Designing a minibinder against the copper chaperone PCu(A)C

The site on the copper chaperone PCu(A)C from Altererythrobacter posed a problem of mixed chemistry. Its strands and loops placed nonpolar side chains, which favor burial, among polar and charged groups, which are costly to bury without a partner. The structures and binding effects described here were computed predictions, never measured.

Target sequence: MKFKQLAAASMLVSTFALAACGAEPETVVESEPEGVPGLSVENARLVLAPVSGNPAAGYFDLKYENDRGLAIRRADVGGSEKTEIHAYGEWNGQVTMAEAMEIAIKNGTEIAFEPGGYHLMVFDLDESVAPGDTVEFTLTVSGGDKHSFEAEVRAAGDER

Starting binder: GMTEEELIELIKEMMDQMLGQQFQYEYKISKAYKKGDKKKVKKLKKKMKKFLKEMKKLMKKVMKELEKVLQ

Modelled complex:
Amino acid sequence: MKFKQLAAASMLVSTFALAACGAEPETVVESEPEGVPGLSVENARLVLAPVSGNPAAGYFDLKYENDRGLAIRRADVGGSEKTEIHAYGEWNGQVTMAEAMEIAIKNGTEIAFEPGGYHLMVFDLDESVAPGDTVEFTLTVSGGDKHSFEAEVRAAGDER
Amino acid sequence: GMTEEELIELIKEMMDQMLGQQFQYEYKISKAYKKGDKKKVKKLKKKMKKFLKEMKKLMKKVMKELEKVLQ
């Protein structure tokens, strides 16, 4: 078990304690998943299908800051035995969906996994997973290193 | 009610899910075809067609809600 529960932590607001006479919020939410140096993920969510038993979709914002080029090769979602990275392409002038086998990332890469773009397709999700839960997403990169983070589970059509 | 932006996002999410399930059906059909299992191919094609019809009907309802918001 490599993953740690991270409690809410203090945010280092800065070195300006002497200058801050007002109440400065020191709310620190540090999520330090075990992972790939330079890789960070925000806004992770799993959107359930409007029809029970249909696949869920995973979304998040990815940023990579490291001089070493890598490729994202796989994604896994807790509660599912089958997760695929999907992307839209074009074939004969028609939009098609295909599994993305590898996604290259280099220093300064920012990729949005968002509706209508790159996304996770999460098949056969455990029926106990419900809106308001959290599930773990895990990305595997070239070389075999893994980067895990939590995603909020949402119902289809939930208020955004 | 949902805003224009929320309805558009829902439509995109539903499209991702519909096409992803269609992709899974097509994969299963291809495997059954390579094994020569004609009964399974026919069964899976029928299930896929039913699924797509149901998803298109639901999508049409969401599109109508978007049209109302765009008035």

The binder lay mainly along its first helix, while its second helix met the target loop running from Pro50 to Pro55. Each variant was made from the running best and compared with it.

Variant 1. Gly20 to Ile with Phe51 to His was predicted to be deleterious. Gly20 had only grazed the target, whereas Ile20 pressed against target His119 and Met121. His51 traded target Asn54 for Pro50 and Val51. The whole binder shifted, perhaps because there was little room for a branched side chain at position 20. The starting design remained the running best.

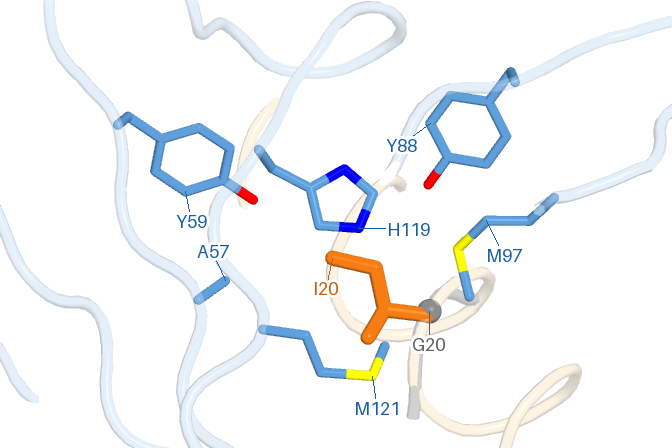
Gly20 to Ile near target His119 and Met121, with the old binder laid onto the new pose, the old side chain gray, the new one orange and target residues blue. Only one of the repeated predictions is pictured each time, with dashes for its possible hydrogen bonds; the description keeps to bonds found in a majority of the models.

Variant 2. Glu13 to Gln and Gln21 to Ile were together predicted to be deleterious. Gln13 still lay against target Val47, Tyr59 and Pro115 but, being uncharged, lost the salt bridge to Arg160. Ile21 kept target Pro55 and added Asn54. The lost charge pair may have contributed, although the two substitutions could not be separated.

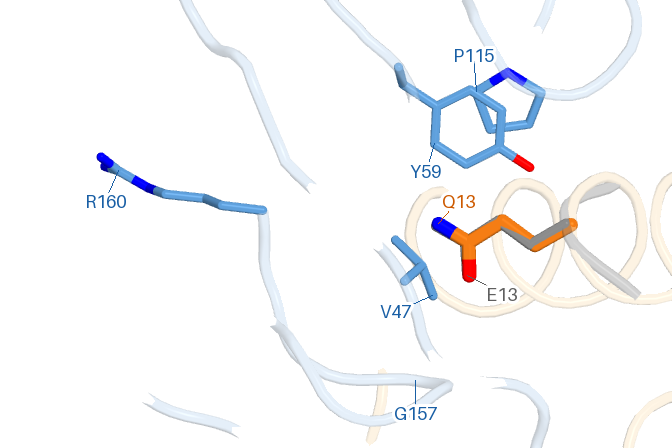
Glu13 to Gln, with target Val47, Tyr59, Pro115 and Arg160.

Variant 3. The pairing of Gln17 to Ser and Tyr27 to Phe was predicted to be neutral and was not kept. Gln17 had hydrogen-bonded to the backbone of target Val47 and Leu48, while the shorter serine bonded to that of Pro55. Neither ring at position 27 made a lasting contact. The original hydrogen bonds thus seemed replaceable.

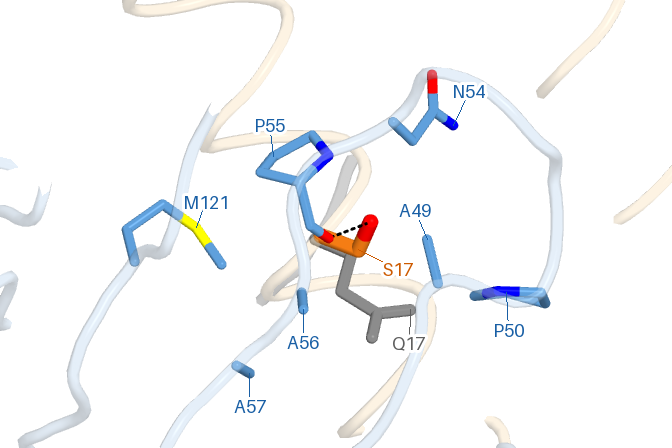
Gln17 to Ser, with target Ala49, Asn54 and Pro55.

Variant 4. Leu10 to Ile, Asp16 to Glu and Leu19 to Met were predicted to be strongly deleterious, and no reliable binding position emerged. Leu10 had rested on target Ala156 and Gly157, and Leu19 on Tyr88 and Met97. Asp16 had hydrogen-bonded to target Tyr59, Tyr88 and the Gly116 backbone. Glutamate's extra methylene may have disrupted this network, though either other substitution could have shared the blame.

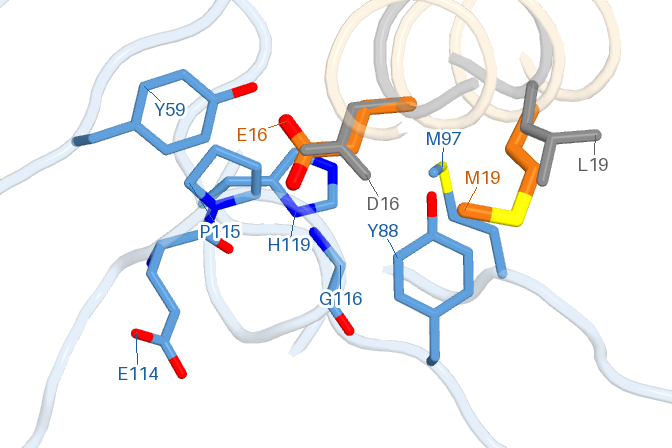
Asp16 to Glu and Leu19 to Met, laid onto the earlier pose, with target Tyr59, Tyr88, Met97 and Gly116.

Variant 5. Glu6 to Gln, Gln17 to Ile and Phe23 to Tyr were predicted to be beneficial. Gln6 settled against target Glu159, where an acid would have risked repulsion. Ile17 gave up the backbone hydrogen bonds and lay on target Ala49 and Pro55, a plausible nonpolar match, while Tyr23 stayed on His86. Binder Glu13 exchanged its salt bridge for a hydrogen bond to the target Gly157 backbone. All three substitutions entered the running best.

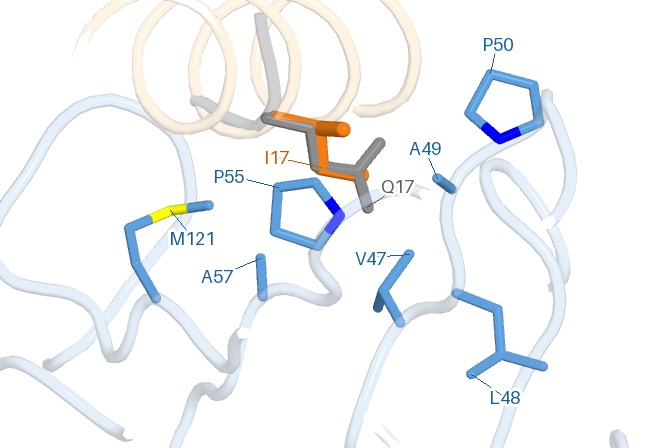
Gln17 to Ile, with target Val47, Leu48, Ala49 and Pro55.

Variant 6. Combining Ile17 to Gln, Tyr23 to Pro and Phe51 to Lys was predicted to be strongly deleterious. The binder could no longer be placed with confidence. The old residues had covered target Ala49 and Pro55, His86, and Asn54, respectively. Proline lacks the amide hydrogen that a helix needs, so distortion of the first helix was a likely contributor.

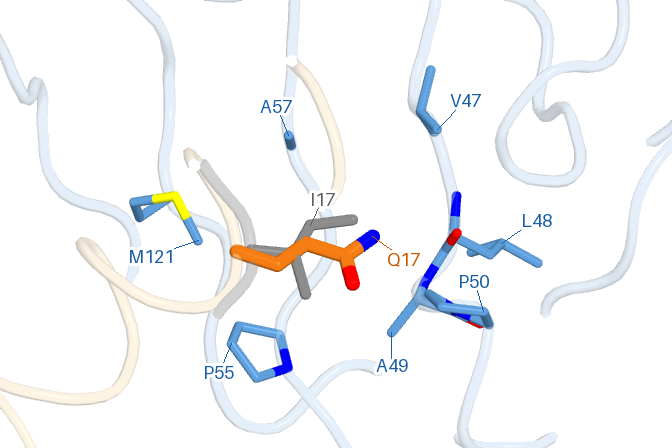
Ile17 to Gln, laid onto the earlier pose, with target Ala49, Pro50 and Pro55.

Variant 7. Lys12 to Glu with Ile17 to Gln was predicted to be deleterious. Position 12 touched target Pro115 with either charge. Gln17 regained a hydrogen bond to the target Val47 backbone and reached Met121, but left Pro55, and binder Met55 lost target Pro50. This suggested that nonpolar packing suited the loop better, although the charge reversal may also have mattered.

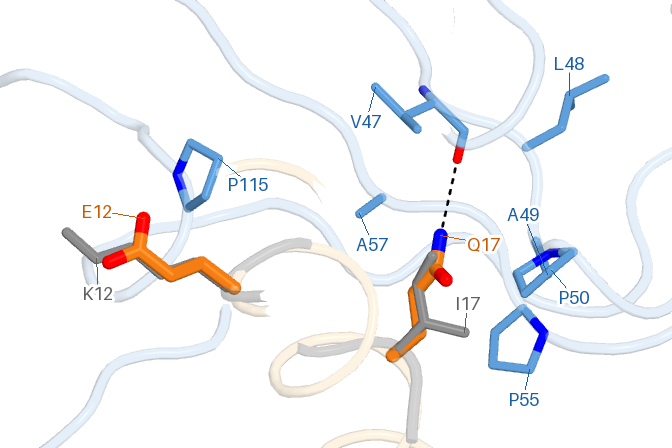
Ile17 to Gln and Lys12 to Glu, with target Val47, Ala49, Pro55 and Pro115.

Variant 8. Gln21 to Leu and Leu58 to Val were jointly predicted to be beneficial. Each kept its target partner, Pro55 and Pro50 respectively. Nearby, binder Ile17 gained target Asn54, and binder Met55 gained Val51 and Asn54, so the loop may have fitted more closely between the helices. This became the running best.

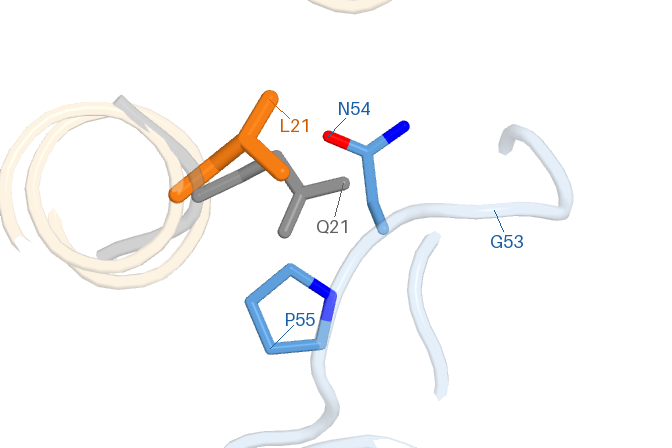
Gln21 to Leu, with target Gly53, Asn54 and Pro55.

Variant 9. Three substitutions, Glu13 to Asn, Tyr23 to Thr and Phe51 to Asn, were predicted to be deleterious. Asn13 hydrogen-bonded to target Tyr59 but lost Val47 and the Gly157 backbone. Thr23 left target His86, Ala98 and Glu99, and Asn51 only brushed the loop at Gly53 and Asn54. All three side chains were smaller and probably covered too little of the surface.

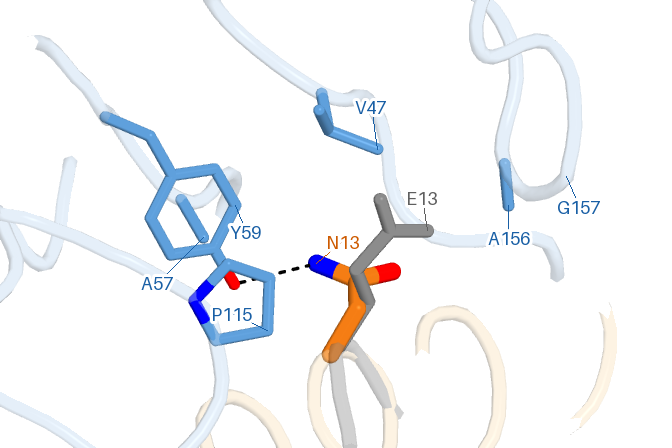
Glu13 to Asn, with target Val47, Tyr59, Pro115 and Gly157.

Variant 10. Glu13 to Gln with Phe51 to Met was predicted to be neutral, leaving the running best unchanged. Gln13 reproduced glutamate's packing and its bond to the target Gly157 backbone, and Met51 stayed on Gly53. With the salt bridge already gone, length appeared to matter more than charge at position 13.

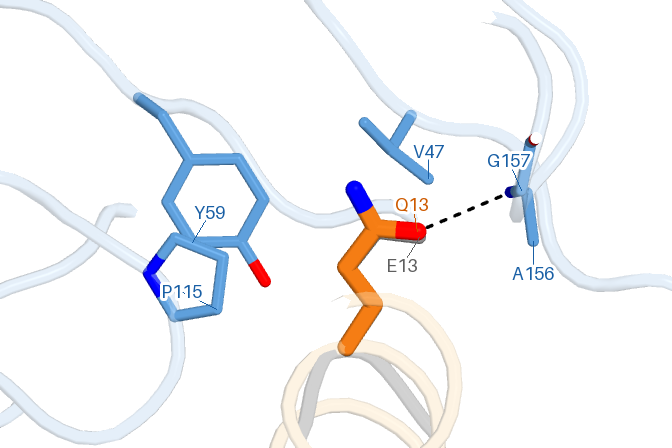
Glu13 to Gln, with target Val47, Tyr59, Pro115 and Gly157.

Variant 11. Asp16 to Leu and Leu19 to Val were predicted to be strongly deleterious, with no dependable model of the complex. Leucine is close to aspartate in size but could accept none of its hydrogen bonds from target Tyr59, Tyr88 and Gly116. The shorter valine may also have fallen short of target Tyr88 and Met97.

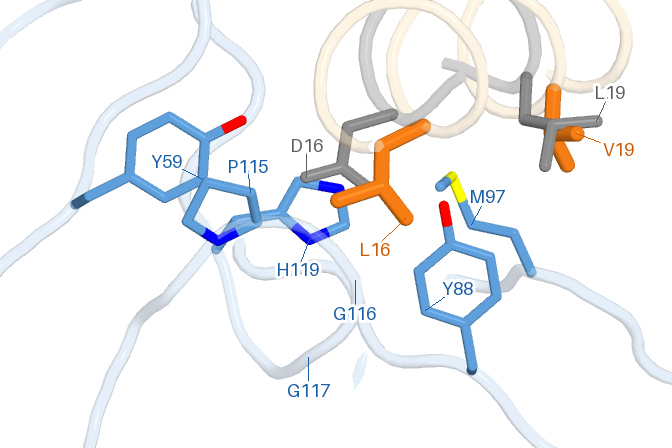
Asp16 to Leu and Leu19 to Val, laid onto the earlier pose, with target Tyr59, Tyr88, Met97 and Gly116.

Variant 12. Introducing Glu5 to Lys and Leu19 to Tyr was predicted to be neutral. Glu5 had been clear of the target, and Lys5 only skimmed Glu159. Tyr19 lay on target Tyr88 and Met97 as leucine had, so this patch apparently had room for a ring without rewarding it. Neither was kept.

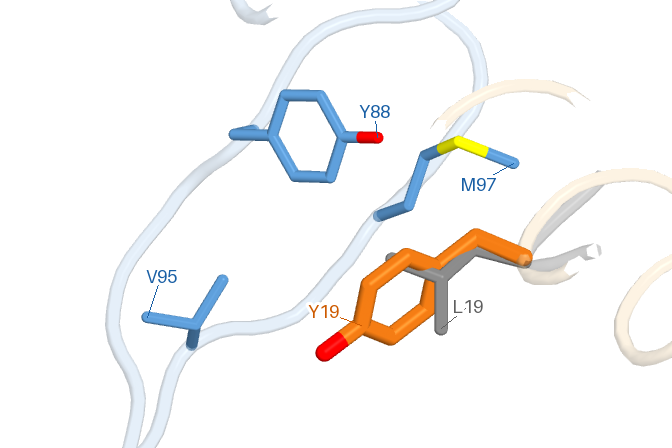
Leu19 to Tyr, with target Tyr88, Val95 and Met97.

Variant 13. Glu13 to Gln, Ile17 to Val and Met55 to Arg were predicted to be strongly deleterious. Gln13 moved its hydrogen bonding to the backbone of target Val47 and Leu48, and Val17 traded Ala49 for Met121. Arg55 made none of methionine's contacts with target Pro50, Val51 and Asn54, and binder Val58 also lost Pro50. Since Gln13 had been tolerated in variant 10, a loosened hold on the loop was the likelier cause.

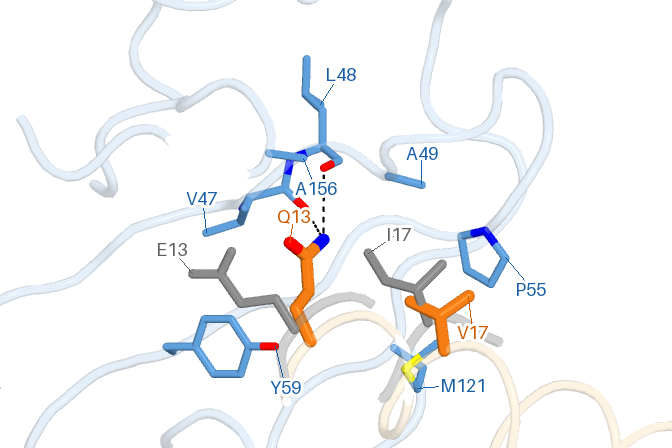
Glu13 to Gln and Ile17 to Val, with target Val47, Leu48, Ala49 and Met121.

Variant 14. Glu9 to Leu with Glu54 to Tyr was predicted to be deleterious. Glu9 had lain loosely near target Arg45, Pro115 and Arg160, whereas Leu9 met Gly157 and Glu159. Position 54 stayed on target Val51. The contacts did not explain the loss, though removing an acid near two arginines may have been unfavorable.

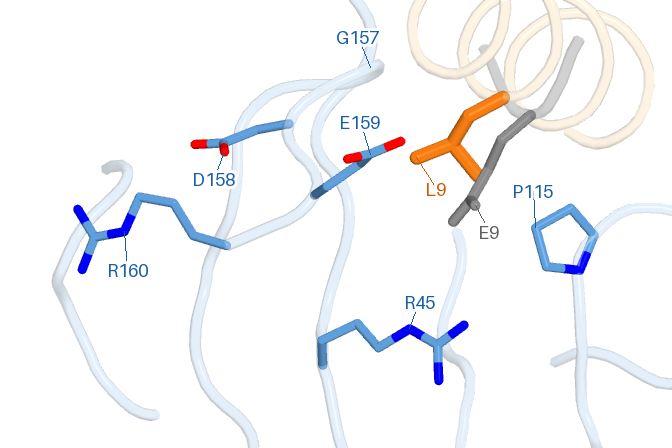
Glu9 to Leu, with target Arg45, Gly157, Glu159 and Arg160.

Variant 15. The combination of Glu9 to Pro, Asp16 to His and Tyr23 to Trp was predicted to be strongly deleterious. No trustworthy binding arrangement was found. Histidine probably could not reproduce aspartate's bonds to target Tyr59, Tyr88 and Gly116, but proline inside the helix or a larger ring beside target His86 could also have been responsible.

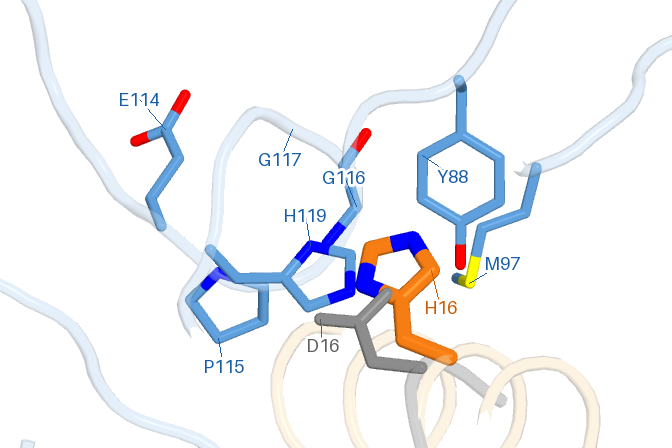
Asp16 to His, laid onto the earlier pose, with target Tyr88, Gly116 and His119.

Variant 16. Glu5 to Phe and Tyr23 to Phe were predicted to be neutral and were not carried forward. Position 5 remained away from the target. Phe23 kept target His86 but lost Ala98 and Glu99, suggesting that the hydroxyl contributed little in this design.

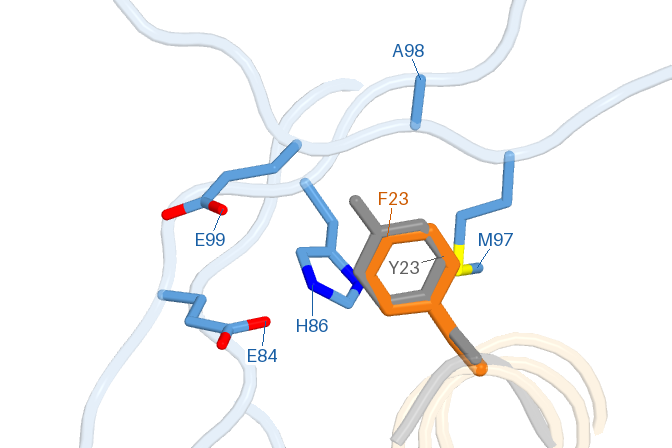
Tyr23 to Phe, with target His86, Ala98 and Glu99.

Variant 17. Together, Glu13 to Gln, Tyr23 to Leu and Phe51 to Tyr were predicted to be neutral, and the running best stood. Gln13 preserved glutamate's contacts, and Tyr51 stayed on target Gly53. Leu23 moved from target His86 to Met97, so a sizable aliphatic side chain could apparently stand in for the ring.

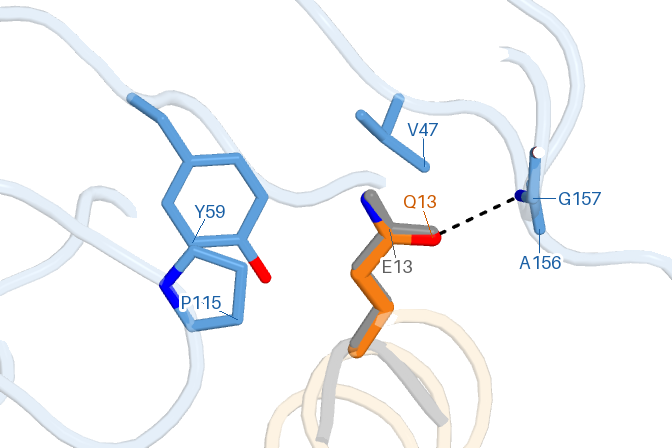
Glu13 to Gln, with target Val47, Tyr59, Pro115 and Gly157.

Variant 18. Leu21 to Gly with Phe51 to Leu was predicted to be beneficial, and both were kept. Gly21 gave up the packing on target Pro55, while Leu51 added Asn54 to Gly53. Binder Tyr23 gained a hydrogen bond to target Glu84. Less bulk beside the loop may have let the binder settle, though neither substitution could be credited alone.

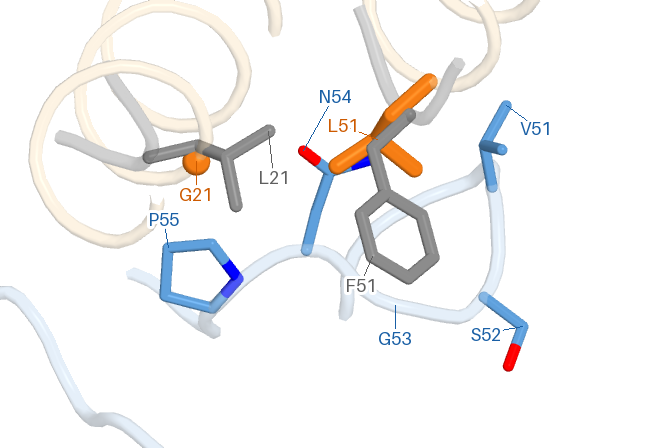
Phe51 to Leu and Leu21 to Gly, with target Gly53, Asn54 and Pro55.

Variant 18 was the best design overall, with a confidently modelled interface and a large predicted improvement over the start. It carried Glu6 to Gln, Gln17 to Ile, Gln21 to Gly, Phe23 to Tyr, Phe51 to Leu and Leu58 to Val.

Final binder: GMTEEQLIELIKEMMDIMLGGQYQYEYKISKAYKKGDKKKVKKLKKKMKKLLKEMKKVMKKVMKELEKVLQ

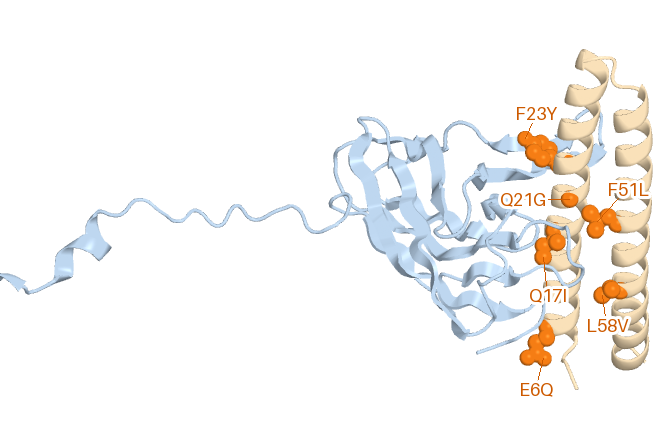
The final complex, with the target pale blue, the binder pale orange and side chains that differ from the start shown as orange spheres.

The predictions favored a polar anchor flanked by nonpolar packing. Binder Asp16 hydrogen-bonded to target Tyr59, Tyr88 and Gly116, and every variant replacing it lost a reliable binding position, though each also carried other substitutions. Position 13 suited Glu or Gln, long enough to span target Val47, Tyr59, Pro115 and Gly157. Binder Leu10 covered target Ala156 and Gly157, while Leu or Tyr at position 19 covered Tyr88 and Met97. Position 23 accepted Tyr, Phe or Leu. At target Glu159, the favored design presented an uncharged Gln6.

The target loop from Ala49 to Pro55 favored nonpolar partners, namely binder Ile17, Leu51, Met55 and Val58, and needed no side chain at position 21. With the caution that substitutions came in groups, the predictions argued against replacing Asp16, placing proline within the first helix, adding bulk at position 20, shortening positions 13 and 23 together, removing the acid at position 9, or presenting His, Asn or Lys at position 51 or Arg at position 55 to the loop.